The target was the bacterial large ribosomal subunit protein bL17: MRHRKAGKKLSRNASHRRALLRNLVTELLRHGRIKTTLAKAKAMQSVAEKMITLGKRGDLHARRQALSFIQSKDMVHELFDTIAARYADRHGGYTRVLKLGQRQGDAAHIAIIELVEEK

The starting nanobody, numbered sequentially along its chain, was: QVQLVESGGGLVQPGRSLRLSCAASGYTISKVDMAWYRQAPGKQRELVASIEFFEGTKYADSVKGRFTISRDNGKNTVYLQMNSLKPEDTAVYYCNVVILDYWGQGTQVTVSS

This is the structural model for those sequences.
Amino acid sequence: MRHRKAGKKLSRNASHRRALLRNLVTELLRHGRIKTTLAKAKAMQSVAEKMITLGKRGDLHARRQALSFIQSKDMVHELFDTIAARYADRHGGYTRVLKLGQRQGDAAHIAIIELVEEK
Amino acid sequence: QVQLVESGGGLVQPGRSLRLSCAASGYTISKVDMAWYRQAPGKQRELVASIEFFEGTKYADSVKGRFTISRDNGKNTVYLQMNSLKPEDTAVYYCNVVILDYWGQGTQVTVSS
Repeated sequence: MRHRKAGKKLSRNASHRRALLRNLVTELLRHGRIKTTLAKAKAMQSVAEKMITLGKRGDLHARRQALSFIQSKDMVHELFDTIAARYADRHGGYTRVLKLGQRQGDAAHIAIIELVEEK
Repeated sequence: QVQLVESGGGLVQPGRSLRLSCAASGYTISKVDMAWYRQAPGKQRELVASIEFFEGTKYADSVKGRFTISRDNGKNTVYLQMNSLKPEDTAVYYCNVVILDYWGQGTQVTVSS
């Protein structure tokens, strides 16, 4: 069975796409907010929210799943112990994409993706 | 704290070359997009070149074939090799960590007879 298309196409190589998304999601969780192309922001959004959902589950299987993708023990620790707790009463919508328009020089469509703030 | 220090700028004659360096500290740049921008007096800052995580590179049309962006992960440094410089390349050149929107203080390049 062929791979199904999901999200925005970022790379012809599936391994490169996974590594790209891993890095972007990890940096989003680390910094709370990152700037990238609109295509990358849209492609990573569902993956980032899946990671937060795993953190809300909190069980060992969810931690192993998150670690297999993020590959940073410190970031998985932060995700499960701090970030996910912020969204205990929220059901999805943990991230938002803000369009910034076109960049001078190459006209790339730029966006911010950020974790939604909860009080 | 992330710091970016650009160097290698100066005054050169048209047709000559310069190599700019951007040394990063407080952040490992091997797995993120890095960019060079420039800003001439009275103009908006514009992208010159970017290097993506999987070594994809992009260039502004005005510099294609003359400029080459590269990265040395061992030194945590990004370079901009600028060949066949023109007076229109005169600007302050800035290094940028794209995803964090972090900028260096810039290095002046002046191309003049």

Nothing was tested at the bench; every structure and every effect on binding comes from a model's prediction.

With Phe54→Ser/Ile99→Leu/Leu100→Ile/Asp101→Glu in place, predicted binding fell sharply, and the starting nanobody remained the parent sequence. In that design, Phe54 in CDR2 rested on target His16 and Ala19. In CDR3, Ile99 lay against target Glu27 and Ile34 and paired its backbone with Lys35, Leu100 touched His31, and Asp101 formed a salt bridge with Lys35. The mutant could not be placed reliably, so no single replacement could be blamed.

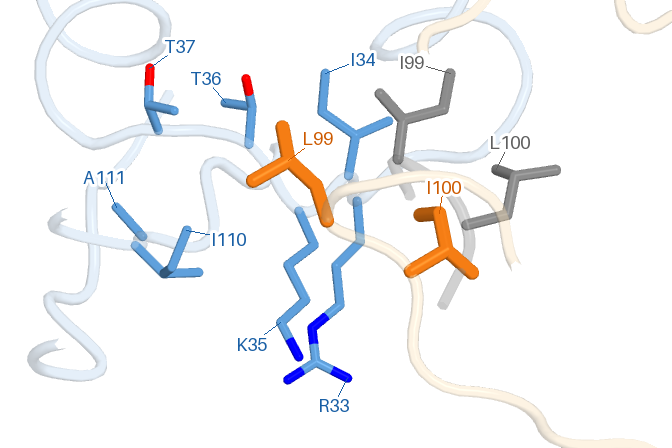
Ile99→Leu/Leu100→Ile overlaid on the parent pose near target Ile34 and Lys35, with old side chains gray, new ones orange and target residues blue. In every panel, a dashed line is a polar contact in that particular model; only those that persist from model to model count as bonds in the text.

Predicted binding strength for the Val98→Glu mutant seemed level with the parent sequence, which was retained. This CDR3 valine only grazed target Lys35, whereas glutamate formed a salt bridge with target Arg103, to which framework Tyr37 also gained a hydrogen bond. The cost of taking charged groups out of water may have cancelled the benefit.

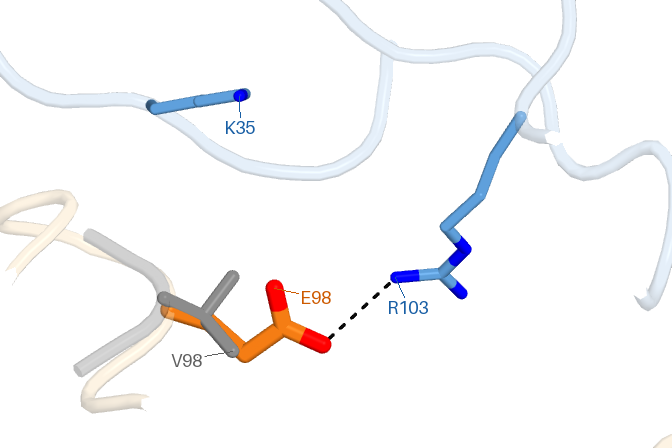
Val98→Glu beside target Lys35 and Arg103.

With Ile99→Asn, modelled binding weakened greatly, and no dependable pose emerged. Isoleucine had covered target Ile34 and Glu27 next to the backbone hydrogen bond with Lys35. A small amide could not supply that hydrophobic cover, and in this background probably nothing else held the loop down.

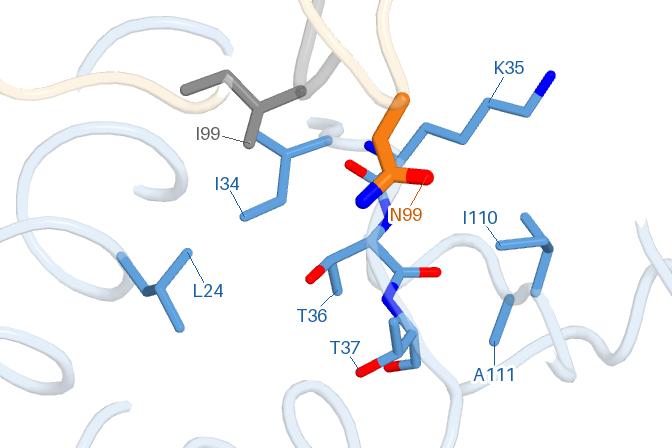
Ile99→Asn overlaid on the parent pose near target Leu24, Ile34 and Lys35.

With Val98→Leu in place, predicted binding dropped. Leucine merely brushed target Lys35 and Arg103, while the binder's Phe53 lost its contact with target Asn23. Extra hydrocarbon between basic side chains apparently offered little and may have nudged the binder out of register.

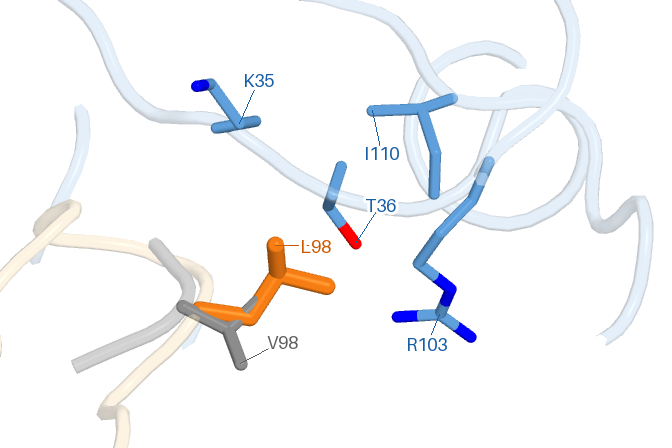
Val98→Leu near target Lys35, Thr36 and Arg103.

Computed binding strength for Lys31→Gly/Phe53→Leu/Val98→Glu/Ile99→Leu was far below that of the parent sequence. In CDR1, glycine gave up the packing and backbone hydrogen bond that Lys31 had made with target Asn23. Leu53 touched target His16 instead of Ala19, Leu20 and Asn23, and Leu99 kept Glu27 but lost Ile34 and the Lys35 backbone pairing. Glu98 again reached target Arg103. Since it had been harmless alone, the other replacements were the likelier culprits.

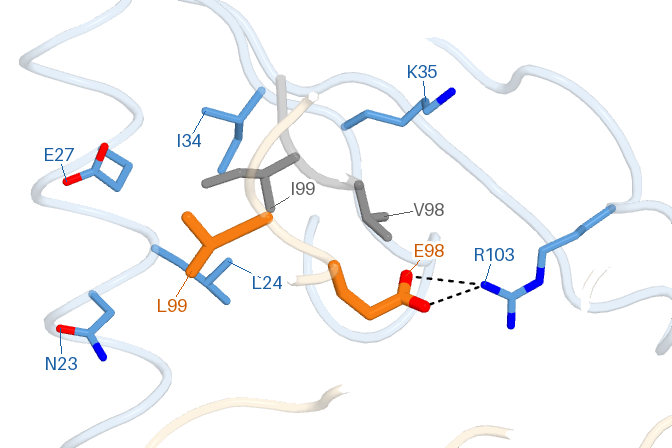
Ile99→Leu and Val98→Glu with target Glu27, Ile34, Lys35 and Arg103.

With Ser50→Glu, predicted binding improved, and this mutant became the parent sequence. The CDR2 serine had made no lasting contact, but the longer glutamate formed a salt bridge with target Arg103. The binder's own Lys58 sat close to that arginine, so an acid here plausibly eased their repulsion as well.

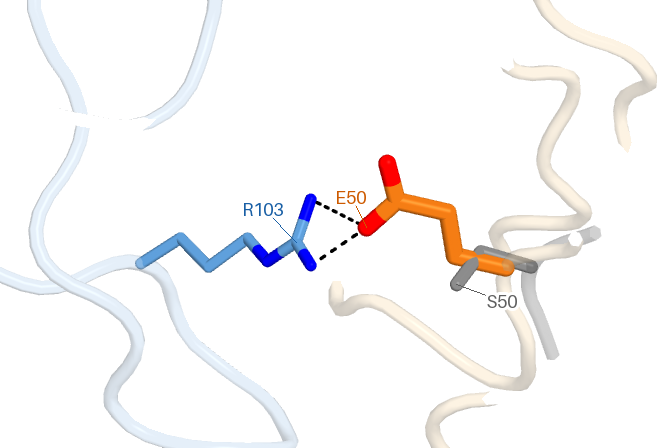
Ser50→Glu beside target Arg103.

With Phe54→Leu in place, modelled binding rose, and Leu54 was carried forward alongside Glu50. Leucine stayed on target His16 but let go of Ala19, and the neighboring binder residue Glu55 gained a salt bridge with target Lys40. A more flexible side chain may have let CDR2 settle better than the rigid ring had allowed.

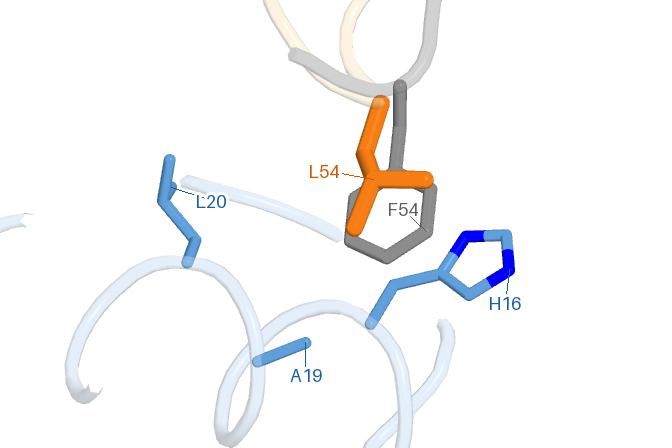
Phe54→Leu with target His16, Ala19 and Leu20.

Predicted binding strength for the Val32→Tyr mutant seemed about equal to that of the parent sequence, so it was not adopted. Valine had no stable partner, whereas tyrosine reached from CDR1 to lie against target Glu27 and hydrogen-bond to it. The binder's Tyr27 lost its own bond to that glutamate, so one donor had apparently just replaced another.

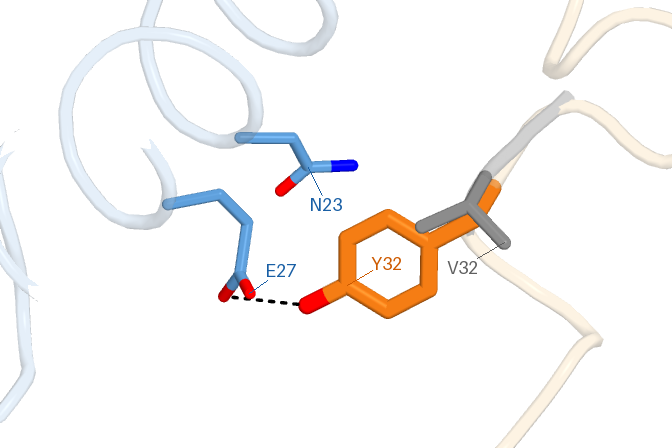
Val32→Tyr near target Asn23 and Glu27.

With Thr28→Ser/Lys31→Gly/Glu50→Ser/Leu54→Phe, computed binding weakened substantially. Position 28 made no persistent contact either way, and Gly31 kept the backbone hydrogen bond to target Asn23. Ser50 lost the Arg103 salt bridge, and Phe54 returned to target His16 and Ala19. Undoing both earlier gains probably explained much of the drop, though the CDR1 replacements may have contributed.

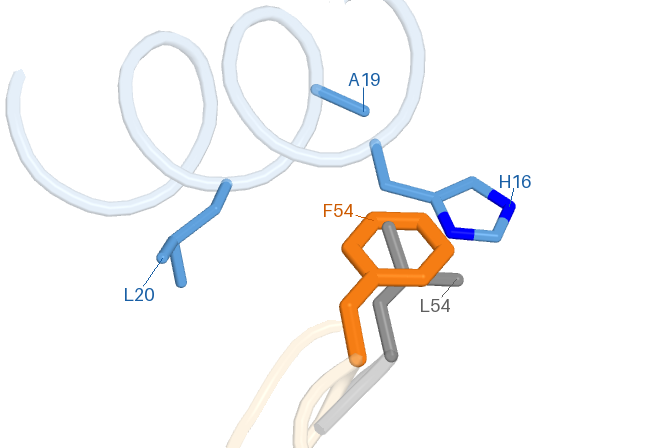
Leu54→Phe with target His16, Ala19 and Leu20.

With Val98→Glu in place, now alongside Glu50 and Leu54, predicted binding stayed level, and the parent sequence was unchanged. A glancing contact with target Lys35 again gave way to a salt bridge with Arg103. Glu50 already paired with that arginine, and another acid seemed to add little.

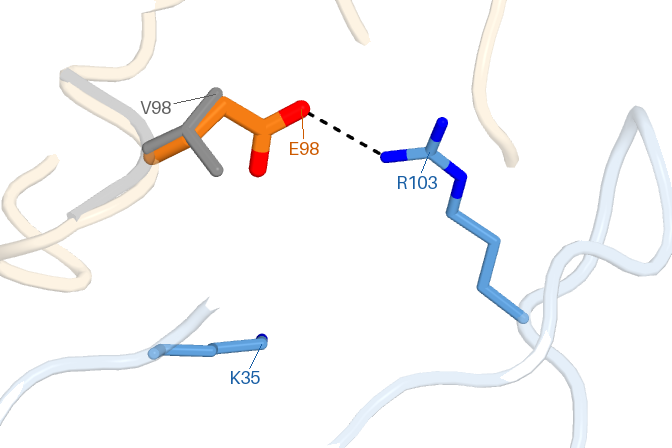
Val98→Glu with target Lys35 and Arg103.

Modelled binding strength for Glu50→Ser/Phe53→Ile/Glu55→Asp/Leu100→Asn was much lower than for the parent sequence. Ser50 forfeited the salt bridge with target Arg103, and the shorter Asp55 reached neither Lys40 nor Leu20. Ile53 touched target Leu20 instead of Ala19 and Asn23, while Asn100 only skimmed His31, where leucine had packed. Charge pairing and packing suffered together, so their shares could not be separated.

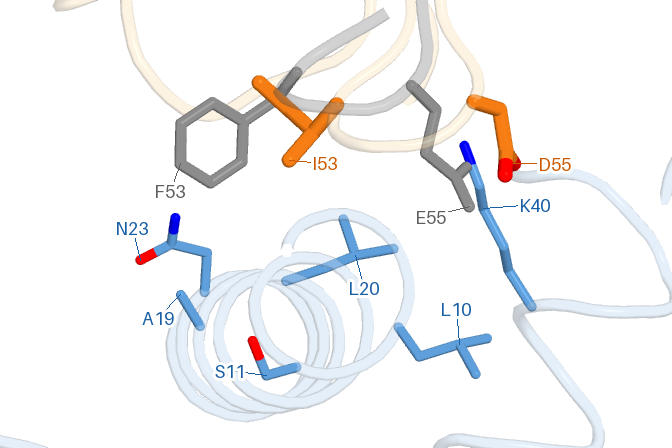
Phe53→Ile/Glu55→Asp near target Ala19, Leu20, Asn23 and Lys40.

With Ile99→Asn, this time in the Glu50/Leu54 background, predicted binding weakened markedly. The nanobody shifted on the target, and Asn99 kept none of isoleucine's contacts with target Glu27, Ile34 or Lys35. The binder's Lys31 also lost its backbone bond to target Asn23. The CDR2 gains evidently could not make up for a loosened CDR3.

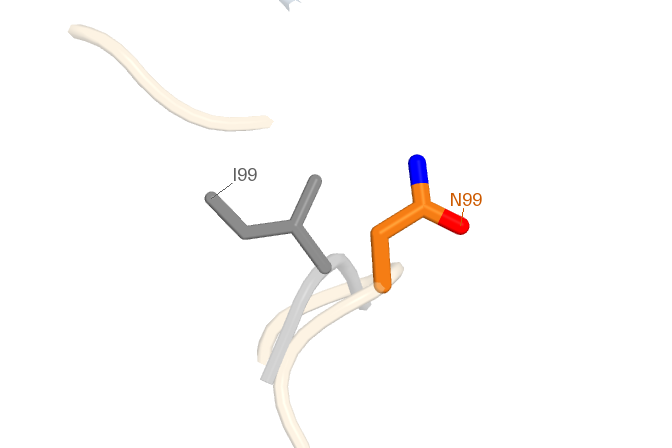
Ile99→Asn with the old binder overlaid on the new pose and no target residue near enough to draw.

With Tyr27→Arg/Leu54→Val/Glu55→Leu/Ile99→Val in place, computed binding hardly moved, and the parent sequence was kept. Arg27 turned a hydrogen bond with target Glu27 into a salt bridge. Val54 still touched target His16, and Leu55 kept Leu20 but gave up the charge pair with Lys40. Val99 lost target Glu27 yet preserved both the Ile34 contact and the Lys35 backbone pairing. Gains and losses may have offset one another.

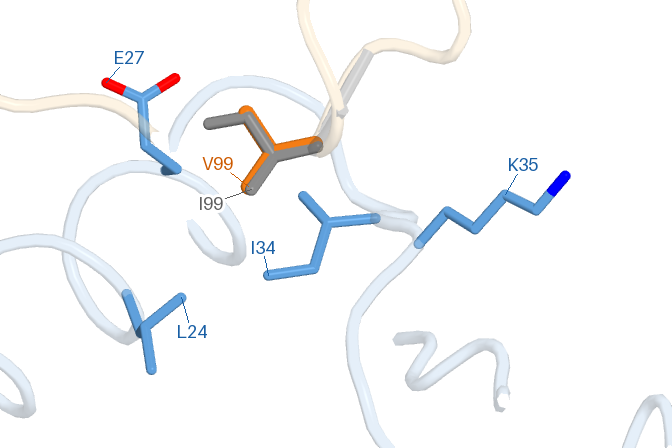
Ile99→Val with target Glu27, Ile34 and Lys35.

Predicted binding strength for Tyr27→Val/Val98→Pro/Ile99→Val/Asp101→Glu fell far short of the parent sequence, and the placement was too uncertain to read contacts from. Val27 could not supply tyrosine's hydrogen bond to target Glu27, and Glu101 lengthened the acid that had paired with Lys35. Proline might also have distorted the backbone just where position 99 met the target's strand, but none of these effects was isolated.

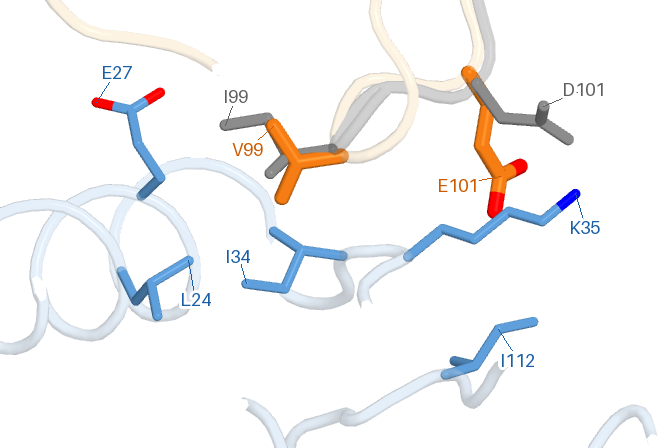
Ile99→Val/Asp101→Glu overlaid on the parent pose near target Glu27, Ile34 and Lys35.

With Leu54→Lys, modelled binding held steady, and leucine was retained. Lysine lay against target His16 as leucine had, presumably using its aliphatic stem and leaving its charge in solvent. The site seemed to accept a flexible carbon chain whatever its tip.

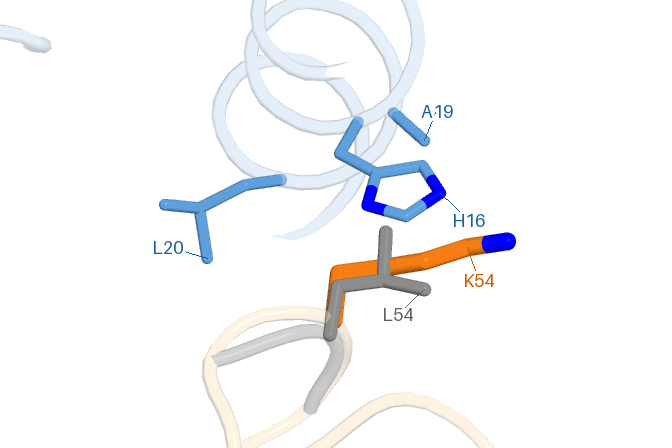
Leu54→Lys with target His16, Ala19 and Leu20.

With Tyr27→Phe/Asp33→Lys/Phe53→Tyr/Glu55→Ser in place, predicted binding fell steeply, and the model settled on no trustworthy arrangement. Phe27 lacked the hydroxyl that had bonded to target Glu27, and Tyr53 added one where phenylalanine had met Ala19 and Asn23. Asp33 and Glu55 had both paired with target Lys40, so removing those acids and adding a positive charge was a plausible, though unproven, cause.

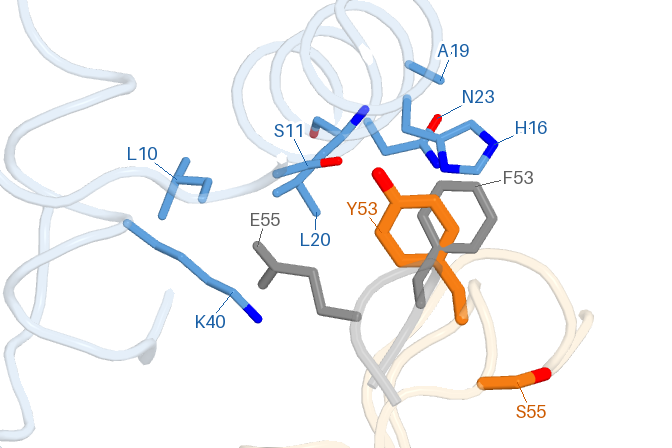
Phe53→Tyr/Glu55→Ser overlaid on the parent pose near target Ala19, Leu20, Asn23 and Lys40.

Computed binding strength for Thr28→Ser/Val32→Tyr/Val98→Glu/Ile99→Asn was higher than for the parent sequence, and all four replacements were carried forward. Ser28 remained uninvolved. Tyr32 lay on target Glu27 and hydrogen-bonded to both it and His31, while Glu98 paired with Arg103. Asn99 gave up isoleucine's packing but kept the backbone pairing with target Lys35 and added a side-chain hydrogen bond to that residue's backbone. Elsewhere, the binder's Tyr27 lost its bond to target Glu27, and Asp33 its salt bridge with Lys40.

Alone, Tyr32 and Glu98 had been neutral and Asn99 very damaging, so the gain appeared to belong to the combination. Perhaps the tyrosine took over the cover of target Glu27 and, with Glu98, held CDR3 where asparagine could make its bonds.

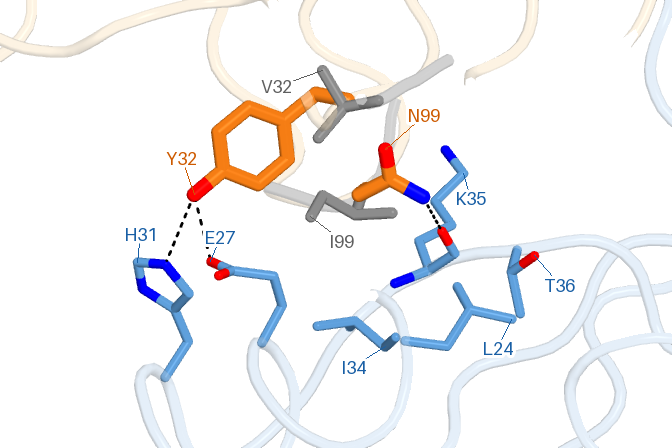
Ile99→Asn and Val32→Tyr with target Glu27, His31, Ile34 and Lys35.

With Leu54→Val, predicted binding weakened, and the replacement was dropped. In this parent sequence, Leu54 touched target His16 and Ala19 and made a backbone hydrogen bond to His16. Valine touched His16 and Leu20 but lost that bond, and the return of the salt bridge from binder Asp33 to target Lys40 did not compensate. Its short, β-branched side chain may have seated the loop less well, a cost that could have been masked in the earlier combined mutant.

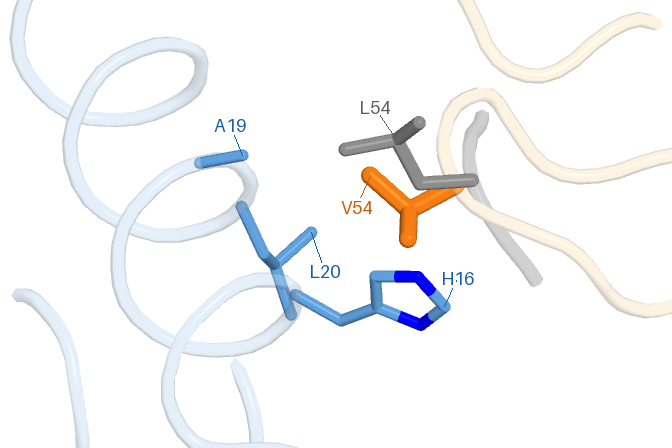
Leu54→Val with target His16, Ala19 and Leu20.

The best design overall carried Thr28→Ser/Val32→Tyr/Ser50→Glu/Phe54→Leu/Val98→Glu/Ile99→Asn. It had a confidently modelled interface and was predicted to bind far better than the starting nanobody.

Its sequence was: QVQLVESGGGLVQPGRSLRLSCAASGYSISKYDMAWYRQAPGKQRELVAEIEFLEGTKYADSVKGRFTISRDNGKNTVYLQMNSLKPEDTAVYYCNVENLDYWGQGTQVTVSS

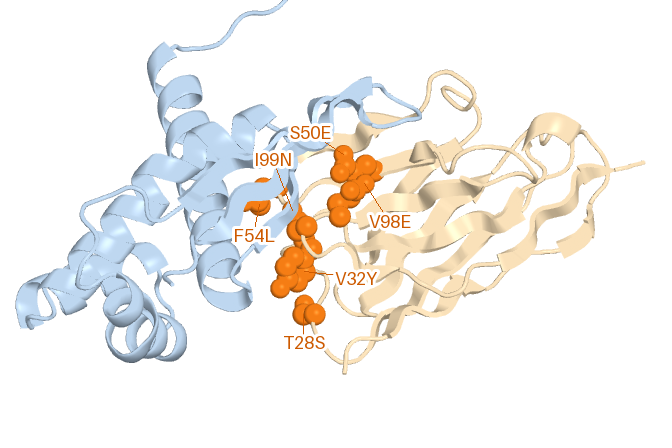
The whole final complex, with the target pale blue, the binder pale orange and side chains that differ from the start as orange spheres.

Taken together, the predictions favored acids facing the target's basic residues: Glu50 and Glu98 at Arg103, Glu52 and Glu55 at Lys40, and Asp101 at Lys35. Of these, only Glu50 was shown to help on its own. Against the target's helix from His16 to Asn23, they favored a flexible aliphatic chain such as leucine at binder position 54, beside the retained Phe53. Target Glu27 and His31 were served by the binder's Lys31, Tyr32 and Leu100, while framework Tyr37, Glu46 and Leu47 lay along target Arg103 to Asp106. Position 99 seemed to need its backbone paired with target Lys35, either with a β-branched hydrophobic side chain on Ile34 or with asparagine supported by the replacements that came with it.

The predictions argued against Asn99 on its own, leucine at binder position 98, phenylalanine or valine at 54, and serine at 50. Less certainly, since the evidence came from combined mutants, they also disfavored Gly31, Pro98, Glu101, replacing Phe53 and putting a positive charge near target Lys40.